Client: My target is a FeoA-like domain protein from an unclassified Chloroflexota bacterium: MRKSESPTQECALADLPAGVPARVVAIDEERLLVLAAHGIRPGVVVSVEDDAPFGGPRIIRLGPARLAIARVVAAAIRVRPEPAADAARTR

My starting nanobody is: EVQLVESGGGLVQPGGSLRLSCAASGSIFNVIFMAWYRQAPGKGRELVAGILSDGSTNYADSVKGRFTISRDNAKNTLYLQMNSLRPEDTAVYYCAFLFYPEGEDRSKVYWGQGTLVTVSS

Computed backbone of the complex, before any changes:
Amino acid sequence: MRKSESPTQECALADLPAGVPARVVAIDEERLLVLAAHGIRPGVVVSVEDDAPFGGPRIIRLGPARLAIARVVAAAIRVRPEPAADAARTR
Amino acid sequence: EVQLVESGGGLVQPGGSLRLSCAASGSIFNVIFMAWYRQAPGKGRELVAGILSDGSTNYADSVKGRFTISRDNAKNTLYLQMNSLRPEDTAVYYCAFLFYPEGEDRSKVYWGQGTLVTVSS
Repeated sequence: MRKSESPTQECALADLPAGVPARVVAIDEERLLVLAAHGIRPGVVVSVEDDAPFGGPRIIRLGPARLAIARVVAAAIRVRPEPAADAARTR
Repeated sequence: EVQLVESGGGLVQPGGSLRLSCAASGSIFNVIFMAWYRQAPGKGRELVAGILSDGSTNYADSVKGRFTISRDNAKNTLYLQMNSLRPEDTAVYYCAFLFYPEGEDRSKVYWGQGTLVTVSS
């Protein structure tokens, strides 16, 4: 069972405001395996904690982990902001 | 506390090469971004090269093809090979490690004290 009520607010991870949880919706095919090896794949929840200084990469939170993601890679990851309660509906 | 010690700076003629090293002392875990930054006199600090969490490397456009960032995973040591140096590469070069200290809920950036690179005839 799954209910999706995400409206027209899908965005790139590069544009996600800090502190907003979002579910990964899609990743470019050429990046899928590399990002999945680090835990970034469709269906997981991420948030942006910060950016590295002086124009550096985005620092995202994925569960207990933190990852530095290049801005161009973040632009290729589509996410949907969502409340955590809606994401918990499985089985 | 983590301390970063840069070395390898100096005076070199245009077209020359230098290799910078950055050794991290103390316990480093949850390092998520390792980078070289530089600051020319009177200018702001800028990112030169970095190693990201997925292992990929990132370079400022002004150094692509001339500089190579690398690391020794066993020693937590970061390197910057600088080839074909130009006078505009003159700057203090800083090593930076961004990581999440155990028991903390915020990431931190630690900076070395810098190593001067002067490219001049």

What does the site look like?

Consultant: Numbering each chain sequentially, it spans the target's helical H38, strand residues including E49, D50, P57, I59 and R66 to A68, and loop residues P53, F54 and A70. The nanobody's framework residues Y37, R45 and W111 gather around the target's P53 and F54, while its CDRs reach across the strands. Every structure and binding effect I describe is computed, not measured.

Client: How does D to Q at position 54 bind compared with the start?

Consultant: It is predicted to bind more tightly, and becomes the incumbent, the design to beat. This CDR2 residue rests against the target's H38 before and after, so the contacts don't explain the gain. A longer, neutral side chain may simply fit better.

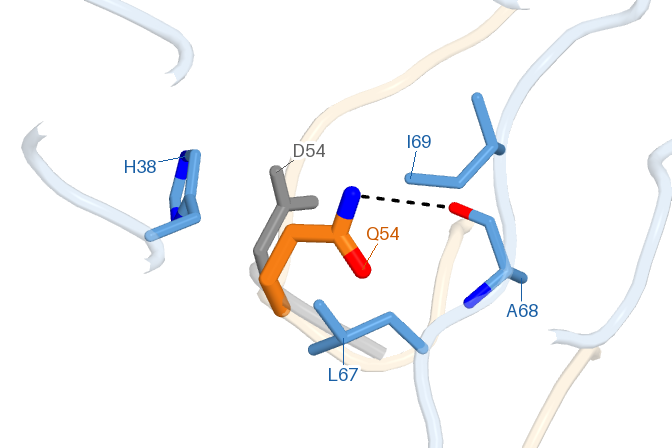
D to Q at position 54 near target H38 and L67, with the old binder overlaid on the new pose, the old side chain gray, the new orange and target residues blue. The close-ups each come from a single predicted structure, whose polar contacts are dashed; a bond that most other predictions lack is treated as absent in the text.

Client: Does S to D at position 107 gain or lose affinity?

Consultant: It loses predicted affinity. In CDR3, S107 hydrogen bonds to the target's D50. Aspartate gives that up and puts one negative charge beside another, probably causing repulsion.

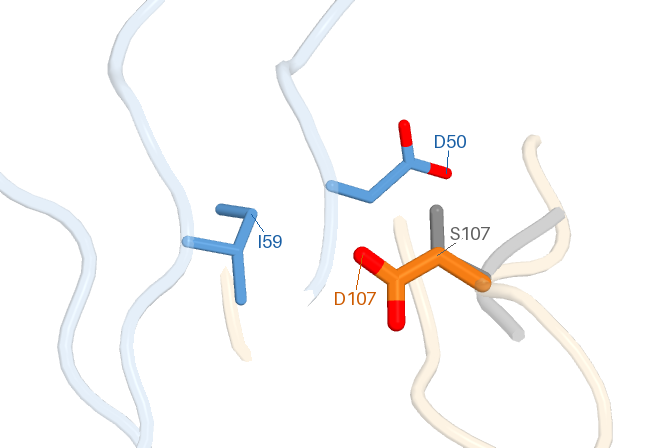
S to D at position 107, with target D50 and I59.

Client: Do L to H at position 52 and Y to W at position 100 together make it stick better?

Consultant: No, predicted binding worsens. In CDR2, H52 keeps leucine's contacts with target P57 and A68, adding A70 and a hydrogen bond to A68's backbone. In CDR3, W100 touches more surface but loses tyrosine's hydrogen bond to target E49. Either substitution could be responsible.

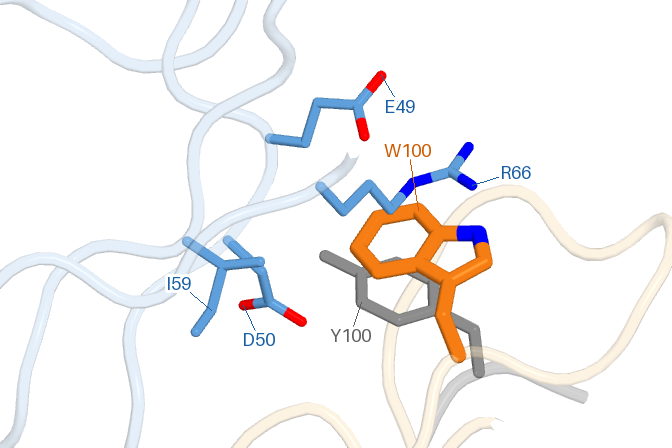
Y to W at position 100, with target E49, D50, I59 and R66.

Client: Is binding lost with S to K at position 107?

Consultant: No, it's predicted to be preserved. Lysine trades serine's hydrogen bonds for a salt bridge with target D50, while the binder's L52 leaves A68 and its Y100 loses the bond to E49. These may cancel out, and the incumbent stays.

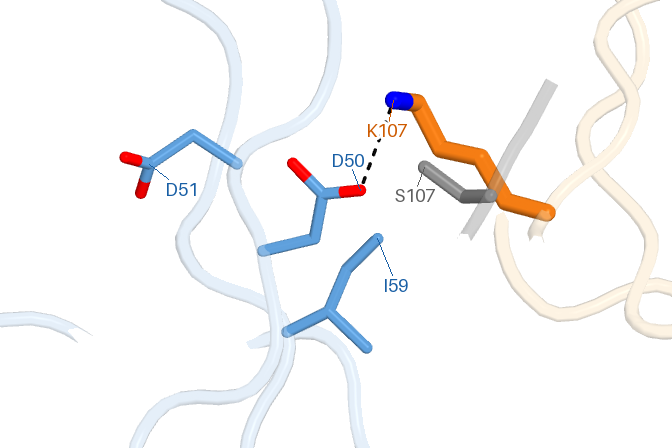
S to K at position 107, with target D50 and D51.

Client: How does N to L at position 58 compare with the incumbent?

Consultant: It binds more tightly in the model and takes over. Asparagine at this CDR2 position only grazes the target's A70, whereas leucine settles against it, and the binder's I32 gains contact with L67. A nonpolar side chain plausibly suits alanine's methyl group better.

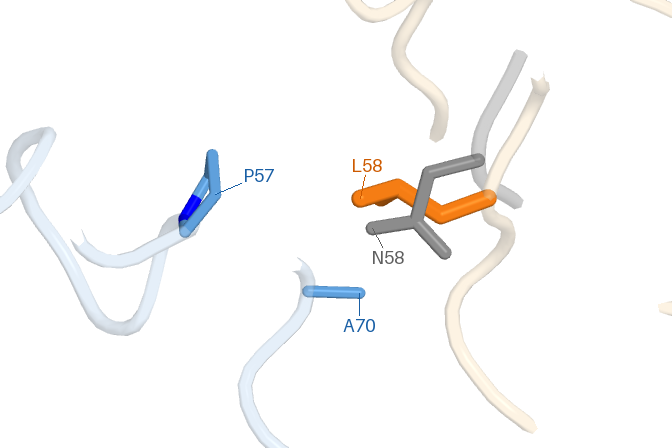
N to L at position 58, with target P57 and A70.

Client: Is affinity gained or lost with D to G at position 105?

Consultant: Neither; predicted affinity is about the same, so the incumbent stands. In CDR3, D105 forms salt bridges with target R61 and R66 but also lies near the negative E49. Glycine removes attraction and repulsion together, which may explain the draw.

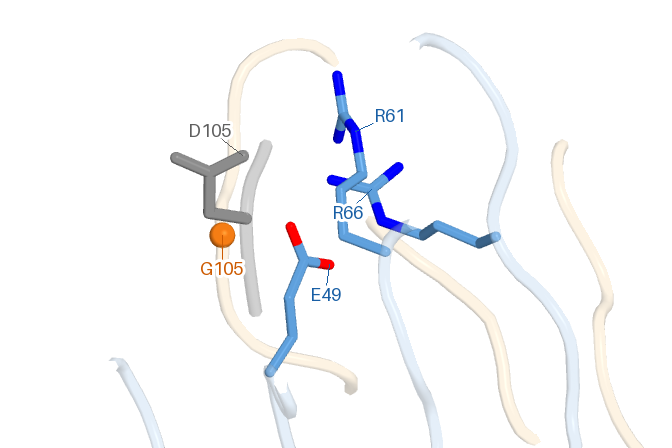
D to G at position 105, with target E49, R61 and R66.

Client: Does F to Y at position 33 improve binding?

Consultant: No, predicted binding stays roughly level, and F33 remains. Either ring at this CDR1 position lies against the target's A52 and P57. The added hydroxyl finds no partner, and the binder's I32 slips off L67.

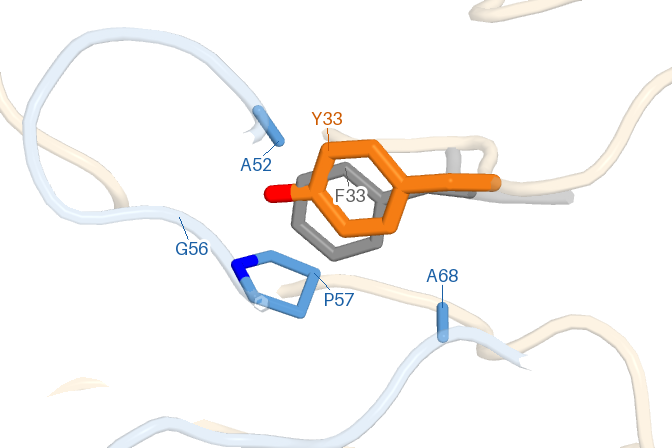
F to Y at position 33, with target A52 and P57.

Client: Does binding suffer with Q to H at position 54 plus S to R at position 107?

Consultant: Yes, it's predicted to decline. H54 adds a hydrogen bond to target H38 and touches L67. R107 replaces serine's bonds to target D50 with a salt bridge and bonds to D51's backbone. On L67, the binder's S53 gains contact as I32 loses it. These mostly attractive contacts don't explain the decline, and neither substitution can be singled out.

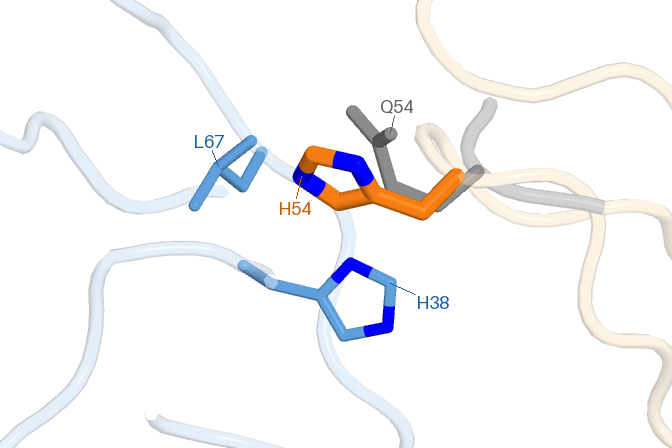
Q to H at position 54, with target H38 and L67.

Client: How does the variant with Y to D at position 100 bind?

Consultant: More weakly than the incumbent, by prediction. Aspartate makes a salt bridge with target R66 and bonds to its backbone, but abandons I59. The binder's S107 shifts its side-chain bond from D50 to E49, and its I32 and L98 lose nonpolar contacts. Charge pairing apparently cannot replace the ring's packing.

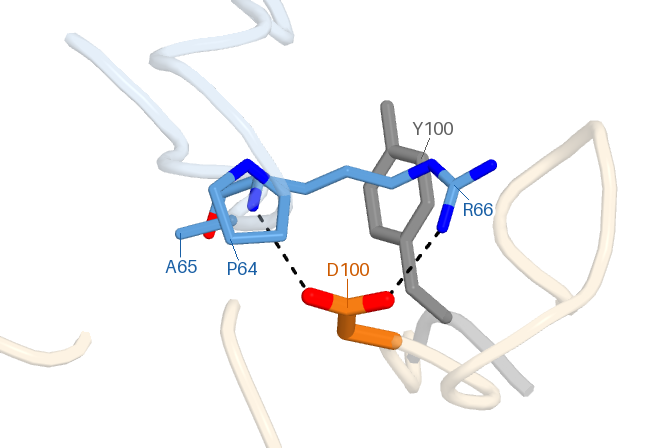
Y to D at position 100 near target R66, with the old binder overlaid on the new pose.

Client: Does F to K at position 33 raise or lower affinity?

Consultant: It lowers predicted affinity sharply. No reliable bound arrangement emerges, so I can't describe new contacts. Since phenylalanine and tyrosine both work, the nonpolar patch at target A52 and P57 probably favors a ring over a flexible, charged chain.

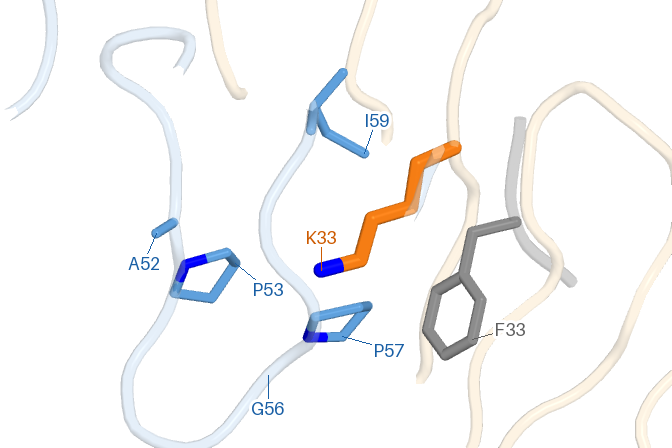
F to K at position 33, with target A52, P57 and I59.

Client: Does it stick better with F to S at position 29 and S to P at position 107?

Consultant: Yes, predicted binding improves, making this the incumbent. Position 29, in CDR1, has no lasting target contact either way. P107 rests against target D50 without serine's hydrogen bonds, and the neighboring R106 now forms a salt bridge with D50. Proline may hold the loop in a helpful shape, though this round can't divide the credit.

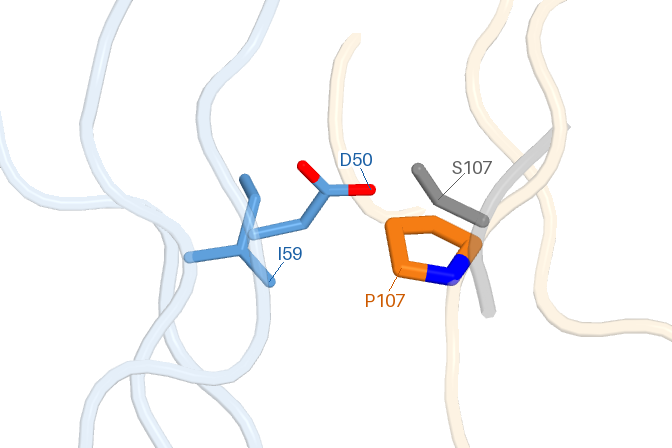
S to P at position 107, with target D50 and I59.

Client: Is binding lost with I to F at position 32 and Y to L at position 100?

Consultant: Yes, predicted binding falls steeply. In CDR1, I32 touches target I59, R66 and L67, while phenylalanine keeps only R66. L100 loses the E49 hydrogen bond and I59, scarcely reaching R66, and the binder's P107 leaves D50. Uncovering I59 from both positions may be what makes this pair so costly.

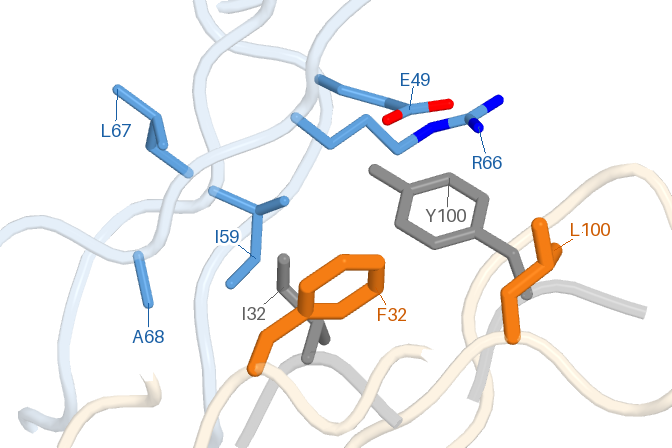
I to F at position 32 and Y to L at position 100, with target E49, I59, R66 and L67.

Client: How do I to L at position 32 and Y to R at position 100 compare with the incumbent?

Consultant: That variant is predicted to bind more weakly. L32 keeps target I59 and R66 but misses L67. R100 gives up tyrosine's contacts and brings a positive charge near target R66, while the binder's P107 shifts from D50 to E49. Repulsion is plausible, though either substitution may contribute.

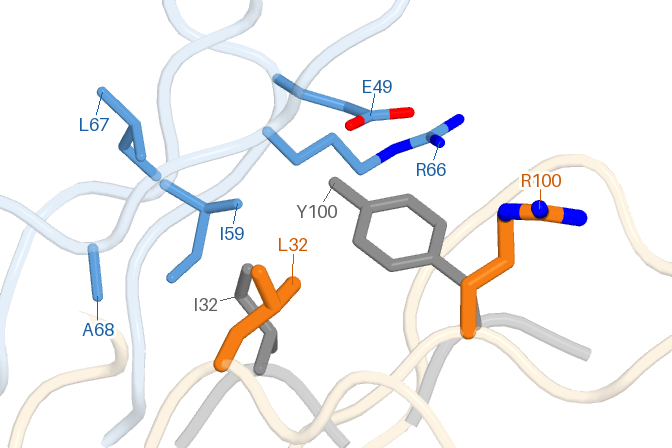
I to L at position 32 and Y to R at position 100, with target E49, I59, R66 and L67.

Client: Does R to Q at position 106 gain or lose affinity?

Consultant: It loses affinity in the model. The salt bridge to target D50 disappears, and neutral glutamine finds no stable partner. As a lone substitution, it supports the idea that this charge pair matters.

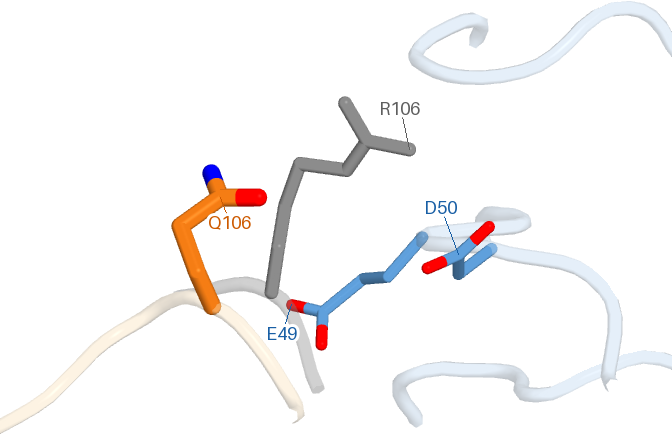
R to Q at position 106, with target E49 and D50.

Client: Does L to I at position 98 help it stick?

Consultant: No, predicted binding barely moves, so L98 stays. Isoleucine at this CDR3 position keeps target A52 and I59 but loses P53, while the binder's I32 picks up A68. Either aliphatic shape seems acceptable.

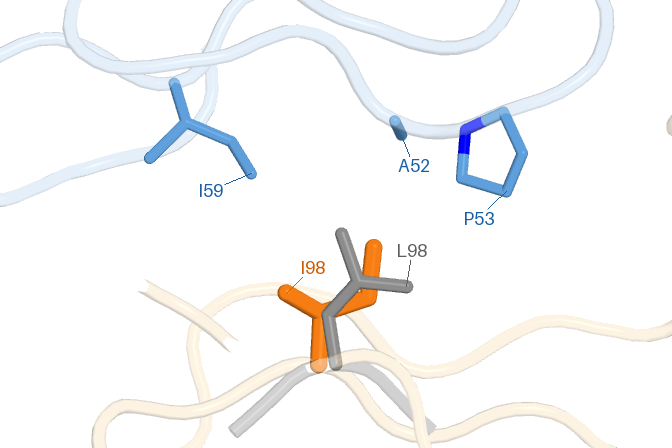
L to I at position 98, with target A52, P53 and I59.

Client: Is binding lost with Y to W at position 100 and V to I at position 109?

Consultant: Yes, the prediction is a decline. In CDR3, I109 touches target P53 just as valine does. W100 reaches target R61 and bonds through its backbone to R66, but loses the E49 hydrogen bond, and the binder's I32 comes away from R66 and L67. Both rounds with tryptophan lose, which casts suspicion on it, though neither tests it alone.

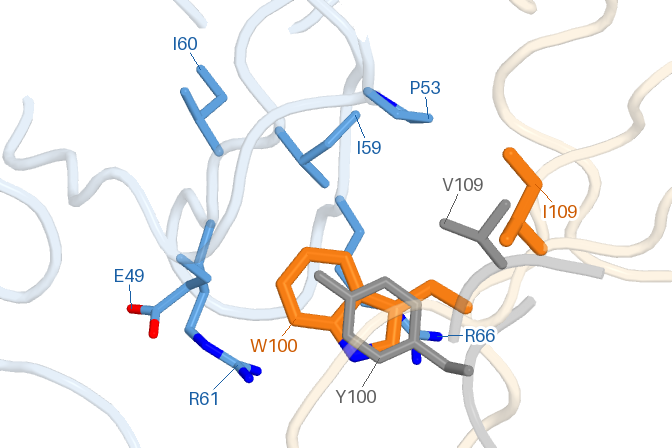
Y to W at position 100 and V to I at position 109, with target E49, P53, I59, R61 and R66.

Client: Which design is best overall?

Consultant: The one carrying F to S at position 29, D to Q at position 54, N to L at position 58 and S to P at position 107. It is predicted to bind far better than the start, with moderate confidence in the modelled interface. Its sequence is: EVQLVESGGGLVQPGGSLRLSCAASGSISNVIFMAWYRQAPGKGRELVAGILSQGSTLYADSVKGRFTISRDNAKNTLYLQMNSLRPEDTAVYYCAFLFYPEGEDRPKVYWGQGTLVTVSS

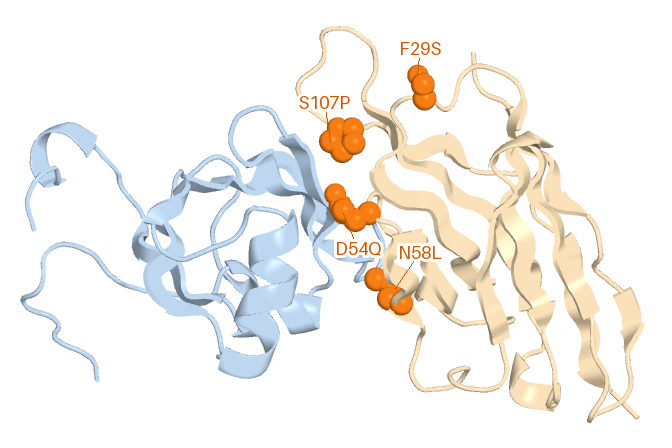
The final complex, with the target pale blue, the binder pale orange and side chains that differ from the start as orange spheres.

Client: So what does this target want from a binder?

Consultant: The predictions favor nonpolar cover across its strands: an aromatic ring at binder position 33 over A52 and P57, leucine or isoleucine at 98, and I32 with Y100 against I59 and R66, the tyrosine also bonding to E49. They favor R106 beside P107 at the target's D50, glutamine over aspartate at 54 near H38, and leucine at 58, although its contact with A70 isn't evident in the final model. The binder's Y37, R45 and W111 hold the target's P53 and F54 loop, but their importance is untested.

They argue against lysine at 33, aspartate at 107, removing the charge at 106, and replacing Y100, though only aspartate is tried there alone. An added salt bridge or a larger side chain does not by itself improve predicted binding.